A protein surface that mixes charged side chains, exposed backbone and a little nonpolar area poses an awkward problem: a binder must replace the water it strips from polar groups while still fitting closely. Our site, two helical stretches and their adjoining loops, is such a surface. It belongs to an HTH cro/C1-type domain-containing protein from Eubacteriales, and the binder is a nanobody. All structures and outcomes here come from model predictions, and none from experiment.

Target sequence: MIVSEKIFILLQKKGMSQKEFSQRTGISQSTISDWKRKKTNPSVNKILTICEVLQISPYELLSENDLETRGSSADYMMPLNKEESILLENYRRLDHQKRERIMGYMSALEEE

Starting nanobody: EVQLVESGGGLVQAGGSLRLSCVASGIILSPLAVAWYRQPPGNERDWVATINSDGTNYADSVKGRFTVSRDNAKNTLYLQMNSLEPEDTATYYCWDSRYNIWGQGTLVTVSS

Backbone model:
């Protein structure tokens, strides 16, 4: 199964029209129609944008394996809740030493 | 908090101009796809434009009058609206592909 065919399957599963996909990605409808008509793939520079809009990892989209349905896309692309987003952003601002201290504290709490 | 906040809306006479801003906080605007949509009173949300890594694509109804730009240093998406028509009256929303989130909207009213 080529990458463009996976894309069309994902659109169908998500109930997203080709028009909506075109609008969200900024890829013209004629370009998308050409993938189907000519049995071709998107250019490499489009892959990350497509993955972001469809909420699928580039690995899953580009792999030769069949699409993993339920779970894979949601797990990879599911947004963090508010609390988790704040925690992760604050953690990313810390230097290595402070990150290790936080991880140690969390481990200690887990063992209580 | 993770959010998009639009501003710059207001009342303007036909033929006038407005510049809308969408400021992201708690996240960085996606470098891959961000878009403007609008919802006219009593109607469905319509696509206006999408900026991606290759450039910007516009709905036919706004081509030549509206320009999208972004300022990554300010984490802000802009919509410059010129030659406004009463049909441009709507609440304008920005959308980020990475987190699949929408702003609260800013109202633009174009009077005759």

Numbering runs sequentially along each chain, without an antibody scheme. At the start, the binder's Ser30 and Leu32 in CDR1 and Ser97 and Arg98 in CDR3 gather around the target's Glu52. Framework Trp47 and CDR2 residues Thr50, Asn52 and Asn57 hydrogen-bond to target backbone between Gln23 and Gly26, while Trp95 and Asn100 meet the target's Arg24. Mutations are always in the binder, and each design is compared with the current lead, initially this nanobody.

Modeling suggests that, on changing Asp54 to Glu in CDR2, the binder gains affinity. Both residues hydrogen-bond to the target's Asn45 and form a salt bridge with its Lys46, so the contacts alone do not explain the gain. The extra methylene may let the carboxylate reach its partners more comfortably. This design becomes the current lead.

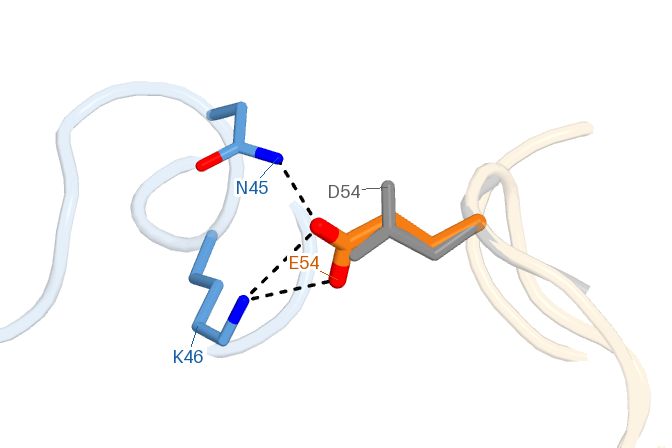
Asp54 to Glu beside the target's Asn45 and Lys46, with the old side chain gray, the new one orange and target residues blue. Each close-up shows one of several predicted models, with close polar atoms joined by dashes; the text follows the consensus of the predictions, so the two can differ.

The form carrying Ala33 to Gln and Thr50 to Gln is predicted to grip the target far less tightly, and has no reliable pose. In the lead, Ala33 of CDR1 just grazes the target, while Thr50 hydrogen-bonds to the backbone of the target's Gln23 and lies against its Gly26. Longer side chains may crowd this approach, though either mutation could be responsible.

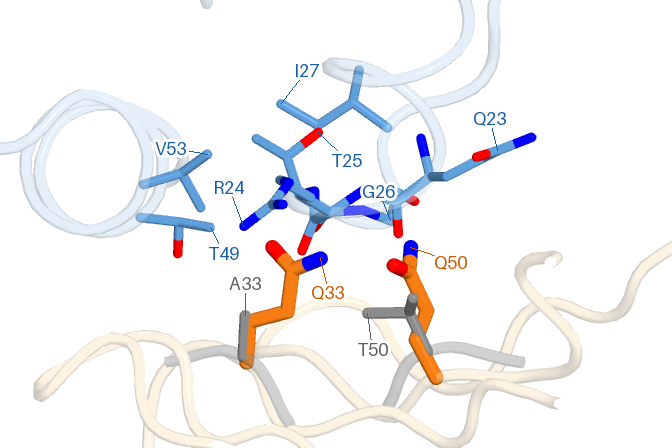
Ala33 to Gln and Thr50 to Gln, overlaid on the lead's pose near target residues Gln23 to Ile27.

With Leu32 to Asn, predicted binding is looser. Leucine rests on the target's Leu48, Thr49 and Glu52. Asparagine keeps that packing and adds hydrogen bonds to Glu52 and, through backbone, to Thr49. These may not repay the cost of taking an amide out of water: more hydrogen bonds need not mean more affinity.

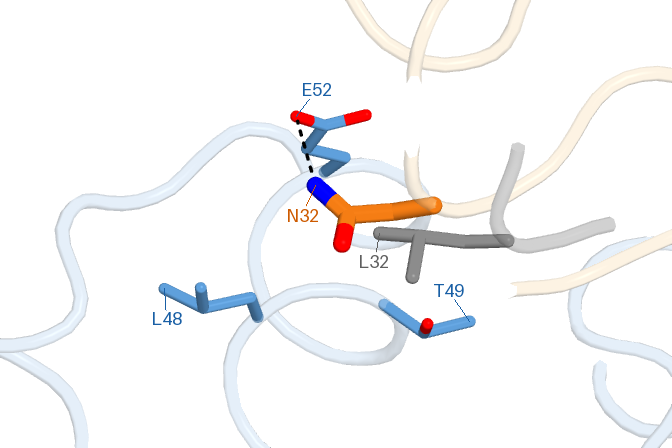
Leu32 to Asn with the target's Leu48, Thr49 and Glu52.

Given Trp95 to Tyr and Arg98 to Leu, the binder is expected to bind far less readily, and no dependable pose emerges. Trp95 had covered the target's Arg24, and Arg98 had held its Glu52 by packing, a backbone hydrogen bond and a salt bridge. Tyrosine offers a smaller ring and leucine no charge, but their effects cannot be separated.

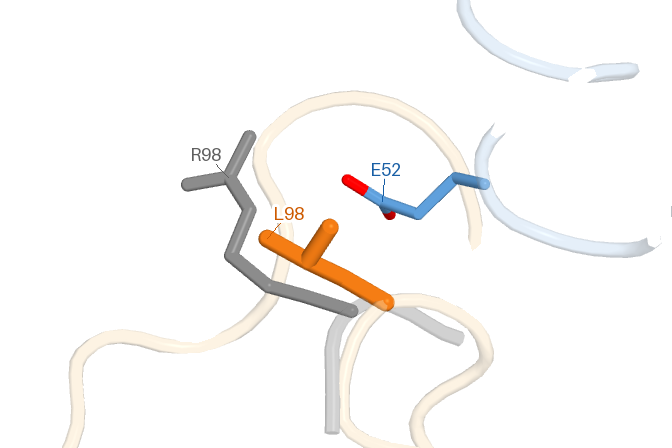
Arg98 to Leu, placed on the lead's pose beside the target's Glu52.

Upon Glu54 to Gly and Tyr99 to Arg, modeling suggests a large loss of affinity, with the pose left uncertain. Glycine cannot supply the carboxylate that engaged the target's Asn45 and Lys46. Tyr99 had no steady target contact, but it could help shape CDR3, so both mutations remain suspects.

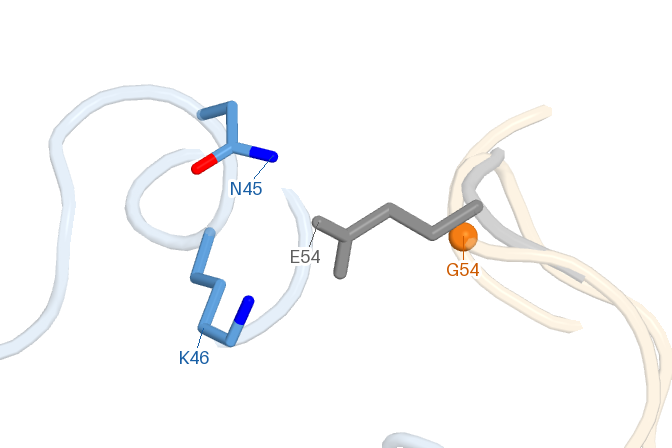
Glu54 to Gly, overlaid on the lead's pose by the target's Asn45 and Lys46.

The Leu32 to Ala, Glu54 to Thr form has a weaker predicted grip. Alanine gains a backbone hydrogen bond to the target's Thr49 but no longer reaches Leu48. Threonine only packs on the target's Asn45, giving up the hydrogen bond there and the salt bridge to Lys46. The binder's Asn57 also loses its bond to the target's Gly26. Both shorter side chains plausibly contribute.

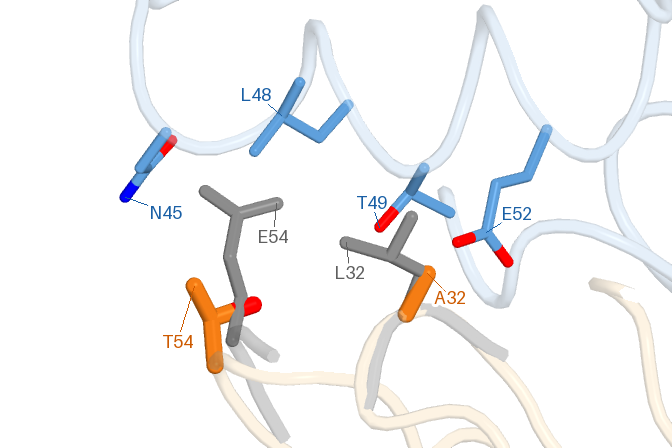
Leu32 to Ala and Glu54 to Thr with the target's Asn45, Leu48, Thr49 and Glu52, the old binder overlaid on the new pose.

As for Ala33 to His with Thr50 to Arg, computed binding is far looser, without a trustworthy pose. Bulky residues again replace small ones close to the target, and Thr50's bond to the backbone of target Gln23 is at stake. Crowding is a reasonable guess.

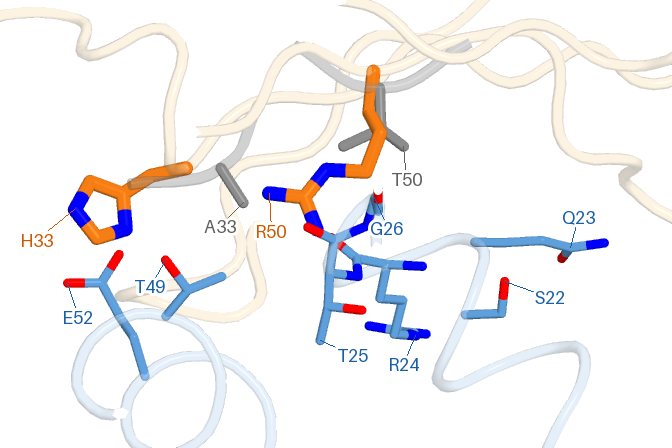
Ala33 to His and Thr50 to Arg, set on the lead's pose near target residues Ser22 to Gly26, Thr49 and Glu52.

Carrying Leu32 to Asn and Asn100 to Asp, the binder is predicted to bind more readily. Asn32 makes the same contacts as before. In the lead, Asn100 only brushes the target's Arg24 and Gln55, whereas aspartate forms a salt bridge with Arg24. Since Asn32 alone was unfavorable, the gain points to this new charge pair. Both mutations enter the current lead.

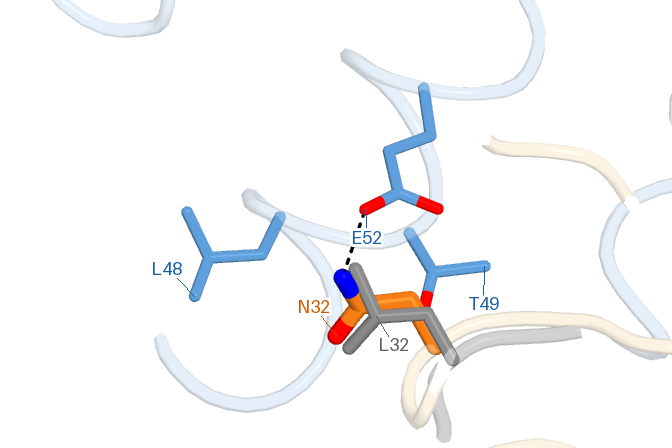
Leu32 to Asn against the target's Leu48, Thr49 and Glu52.

Modeling suggests that, after Ser97 to Gly, the binder roughly retains its affinity. The hydrogen bond to the target's Glu52 goes, the backbone bond to its Gln55 stays, and the binder's Ser53 picks up a bond to the backbone of target Asn45. The hydroxyl seems dispensable, perhaps because of this compensation. The lead keeps Ser97.

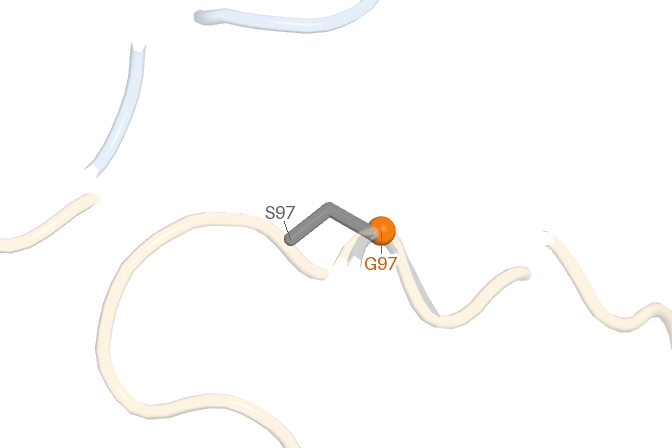
Ser97 to Gly, with the old binder overlaid on the new pose and no target residue near enough to draw.

The form with Ser53 to Pro and Arg98 to Pro is computed to grip much less tightly. Position 53 scarcely touches the target either way. Pro98 still packs on the target's Glu52 but loses the salt bridge and backbone hydrogen bond to it, as fits a residue with neither charge nor backbone NH. Bonds from Asn57 to target Gly26 and Ser97 to target Gln55 also vanish, so the prolines may distort their loops.

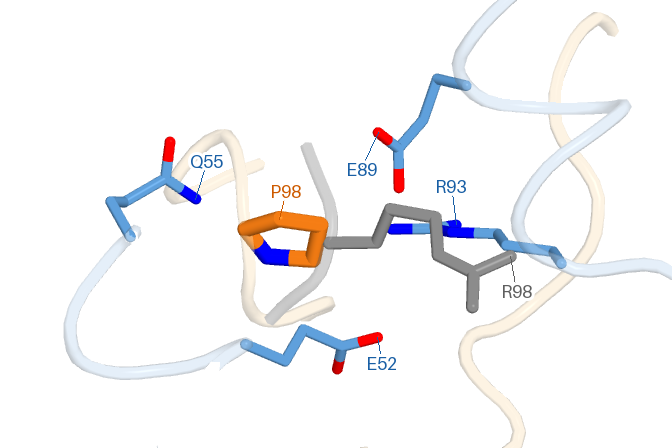
Arg98 to Pro among the target's Glu52, Gln55, Glu89 and Arg93, the old binder overlaid on the new pose.

For Ala33 to Tyr with Arg98 to Gln, predicted binding is far looser and no credible pose is found. A large ring replaces a methyl group at the target surface, and a neutral amide replaces the charge facing the target's Glu52. Either could be enough.

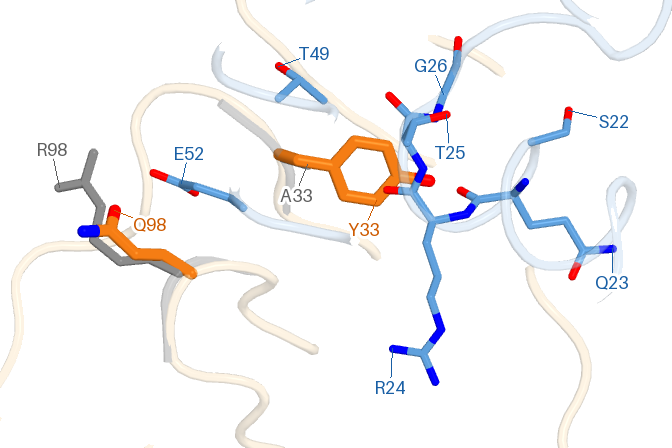
Ala33 to Tyr and Arg98 to Gln, placed on the lead's pose near target residues Ser22 to Gly26, Thr49 and Glu52.

With Thr50 to Ile alone, the binder is expected to bind far less readily, and its placement becomes unreliable. Isoleucine is branched like threonine, but larger and without the hydroxyl to bond to the backbone of target Gln23. This position appears to need a small polar residue, which might also account for the earlier glutamine and arginine designs.

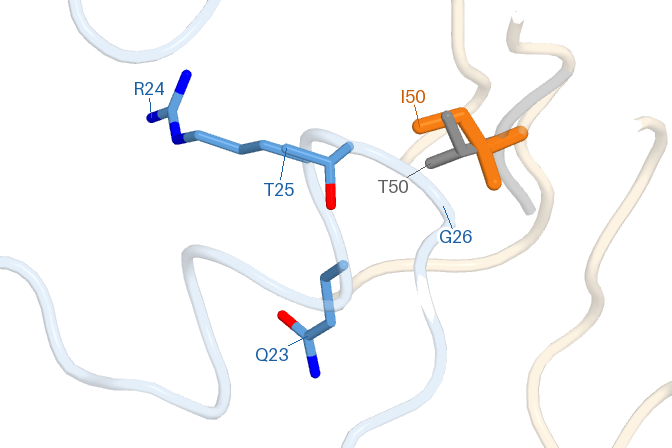
Thr50 to Ile, overlaid on the lead's pose beside target residues Gln23 to Gly26.

On changing Asn57 to Asp, modeled affinity stays about the same. Aspartate still lies against the target's Gly26 but loses the hydrogen bond to its backbone, suggesting that this bond is worth little. The lead keeps Asn57.

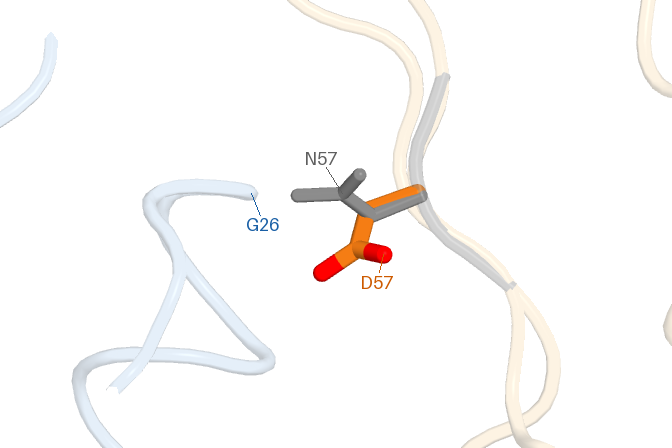
Asn57 to Asp at the target's Gly26, the old binder overlaid on the new pose.

The Ser53 to Phe form is predicted to grip less tightly. Serine lightly touches the target's Asn45 and Thr49, while the ring finds no steady contact, and neighboring Glu54 stops packing on the target's Lys46. The added bulk seems to disturb a useful neighbor without earning anything.

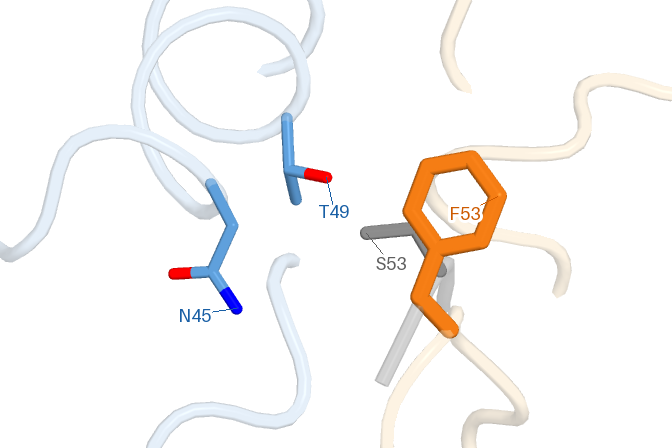
Ser53 to Phe near the target's Asn45 and Thr49.

For Arg98 to Tyr, computed binding is looser. Tyrosine packs on the target's Glu52 but loses the salt bridge to it and the backbone hydrogen bonds to Glu52 and Gln55. This single mutation shows that arginine matters in the model, probably through both its charge and the way it seats CDR3.

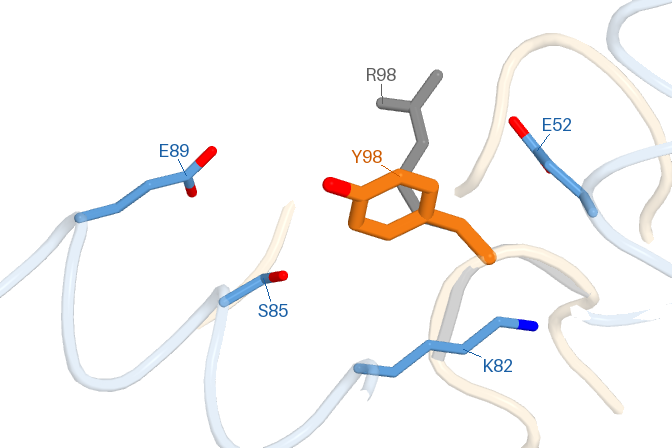
Arg98 to Tyr with the target's Glu52, Lys82, Ser85 and Glu89, the old binder overlaid on the new pose.

Given Asn32 to Ile, the binder is predicted to bind far less readily. Packing on the target's Leu48, Thr49 and Glu52 remains, but the hydrogen bonds to Thr49 and Glu52 disappear. Leucine lacked those too and outdid asparagine, so they are an incomplete explanation. Isoleucine's branch next to the backbone may fit this loop poorly.

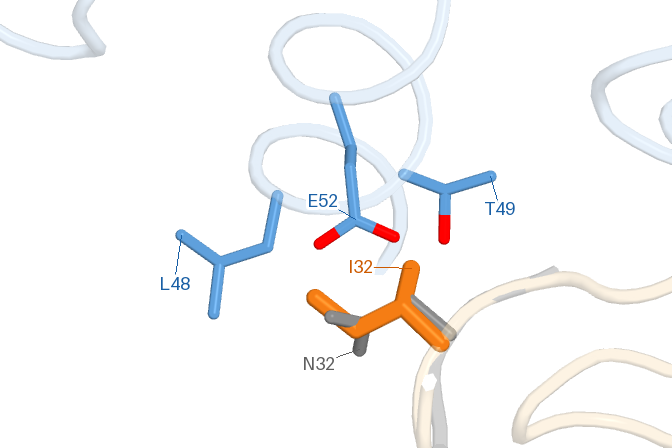
Asn32 to Ile by the target's Leu48, Thr49 and Glu52, the old binder overlaid on the new pose.

Modeling suggests that Ser97 to Ile with Asp100 to Ser costs a great deal of affinity and leaves no convincing pose. Serine cannot keep the salt bridge to the target's Arg24. Because glycine was tolerated at 97, any harm there probably comes from isoleucine's bulk rather than the lost bond to target Glu52.

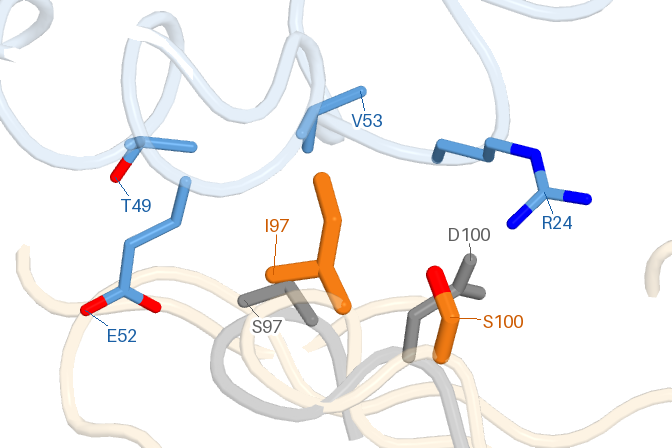
Ser97 to Ile and Asp100 to Ser, set on the lead's pose near the target's Arg24, Thr49, Glu52 and Val53.

The form with Asn32 to Phe and Asn57 to Met has a tighter predicted grip. Phenylalanine gives up the hydrogen bond to the target's Glu52 but keeps the packing on Leu48, Thr49 and Glu52 and the backbone bond to Thr49. Methionine trades the bond to the target's Gly26 for packing along Gly26, Ile27 and Ser28. Broader nonpolar contact may explain the gain, though neither mutation is tested alone. This becomes the current lead.

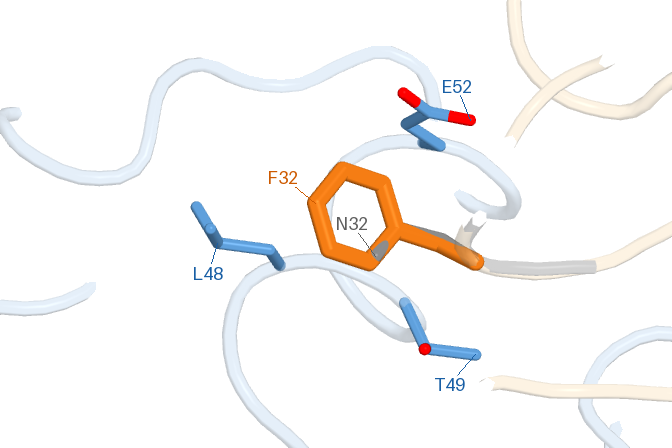
Asn32 to Phe against the target's Leu48, Thr49 and Glu52, the old binder overlaid on the new pose.

With Ser30 to His and Arg98 to Ser, predicted binding is far looser. Histidine packs on the target's Arg93 instead of hydrogen-bonding to Glu52, and Ser98 merely grazes Glu52 and Glu89. The binder's Ser97 also loses its bond to Glu52. New packing between Ala33 and the target's Thr25 apparently cannot offset this collapse around the glutamate.

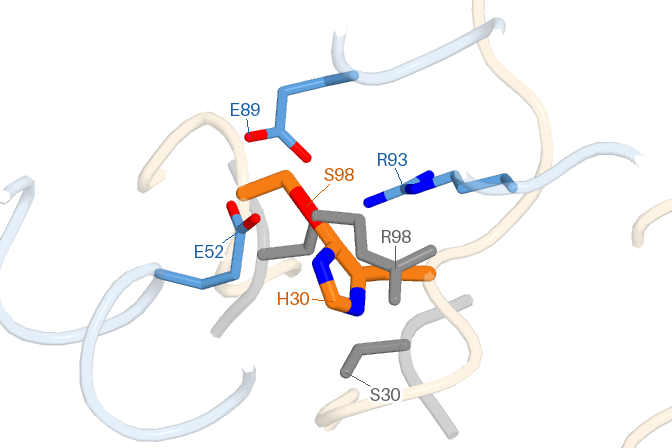
Ser30 to His and Arg98 to Ser with the target's Glu52, Glu89 and Arg93.

The best design overall therefore carries Phe32, Glu54, Met57 and Asp100. It is predicted to bind far better than the starting nanobody, with a confidently modeled interface.

Final nanobody: EVQLVESGGGLVQAGGSLRLSCVASGIILSPFAVAWYRQPPGNERDWVATINSEGTMYADSVKGRFTVSRDNAKNTLYLQMNSLEPEDTATYYCWDSRYDIWGQGTLVTVSS

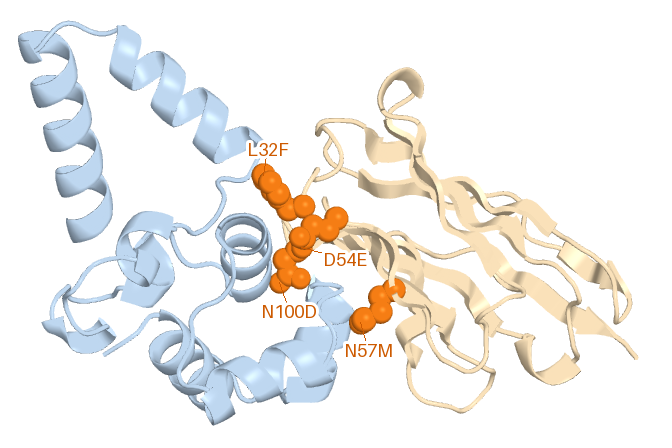
The final complex, with the target pale blue, the binder pale orange and side chains that differ from the start as orange spheres.

For this target, the predictions favor a binder that answers its charges: Arg98 facing the target's Glu52, Glu54 facing its Lys46 and Asp100 facing its Arg24, with Trp95 packed alongside. They favor a small hydroxyl-bearing residue at 50, joining Trp47 and Asn52 in bonding to the target backbone from Gln23 to Gly26. Nonpolar packing appears welcome at 32, over the target's Leu48 and Thr49, and at 57, along its Gly26 to Ser28, with phenylalanine and methionine the best pair tried.

The predictions argue against replacing Arg98 or Thr50, isoleucine at 32 and a large ring at 53. Bulk at 33 or 97 and prolines in the contacting loops also look risky, though that evidence comes only from paired mutations. The hydrogen bonds from side chains at 57 and 97 appear expendable, so a close fit and well-placed charges take priority over adding polar contacts.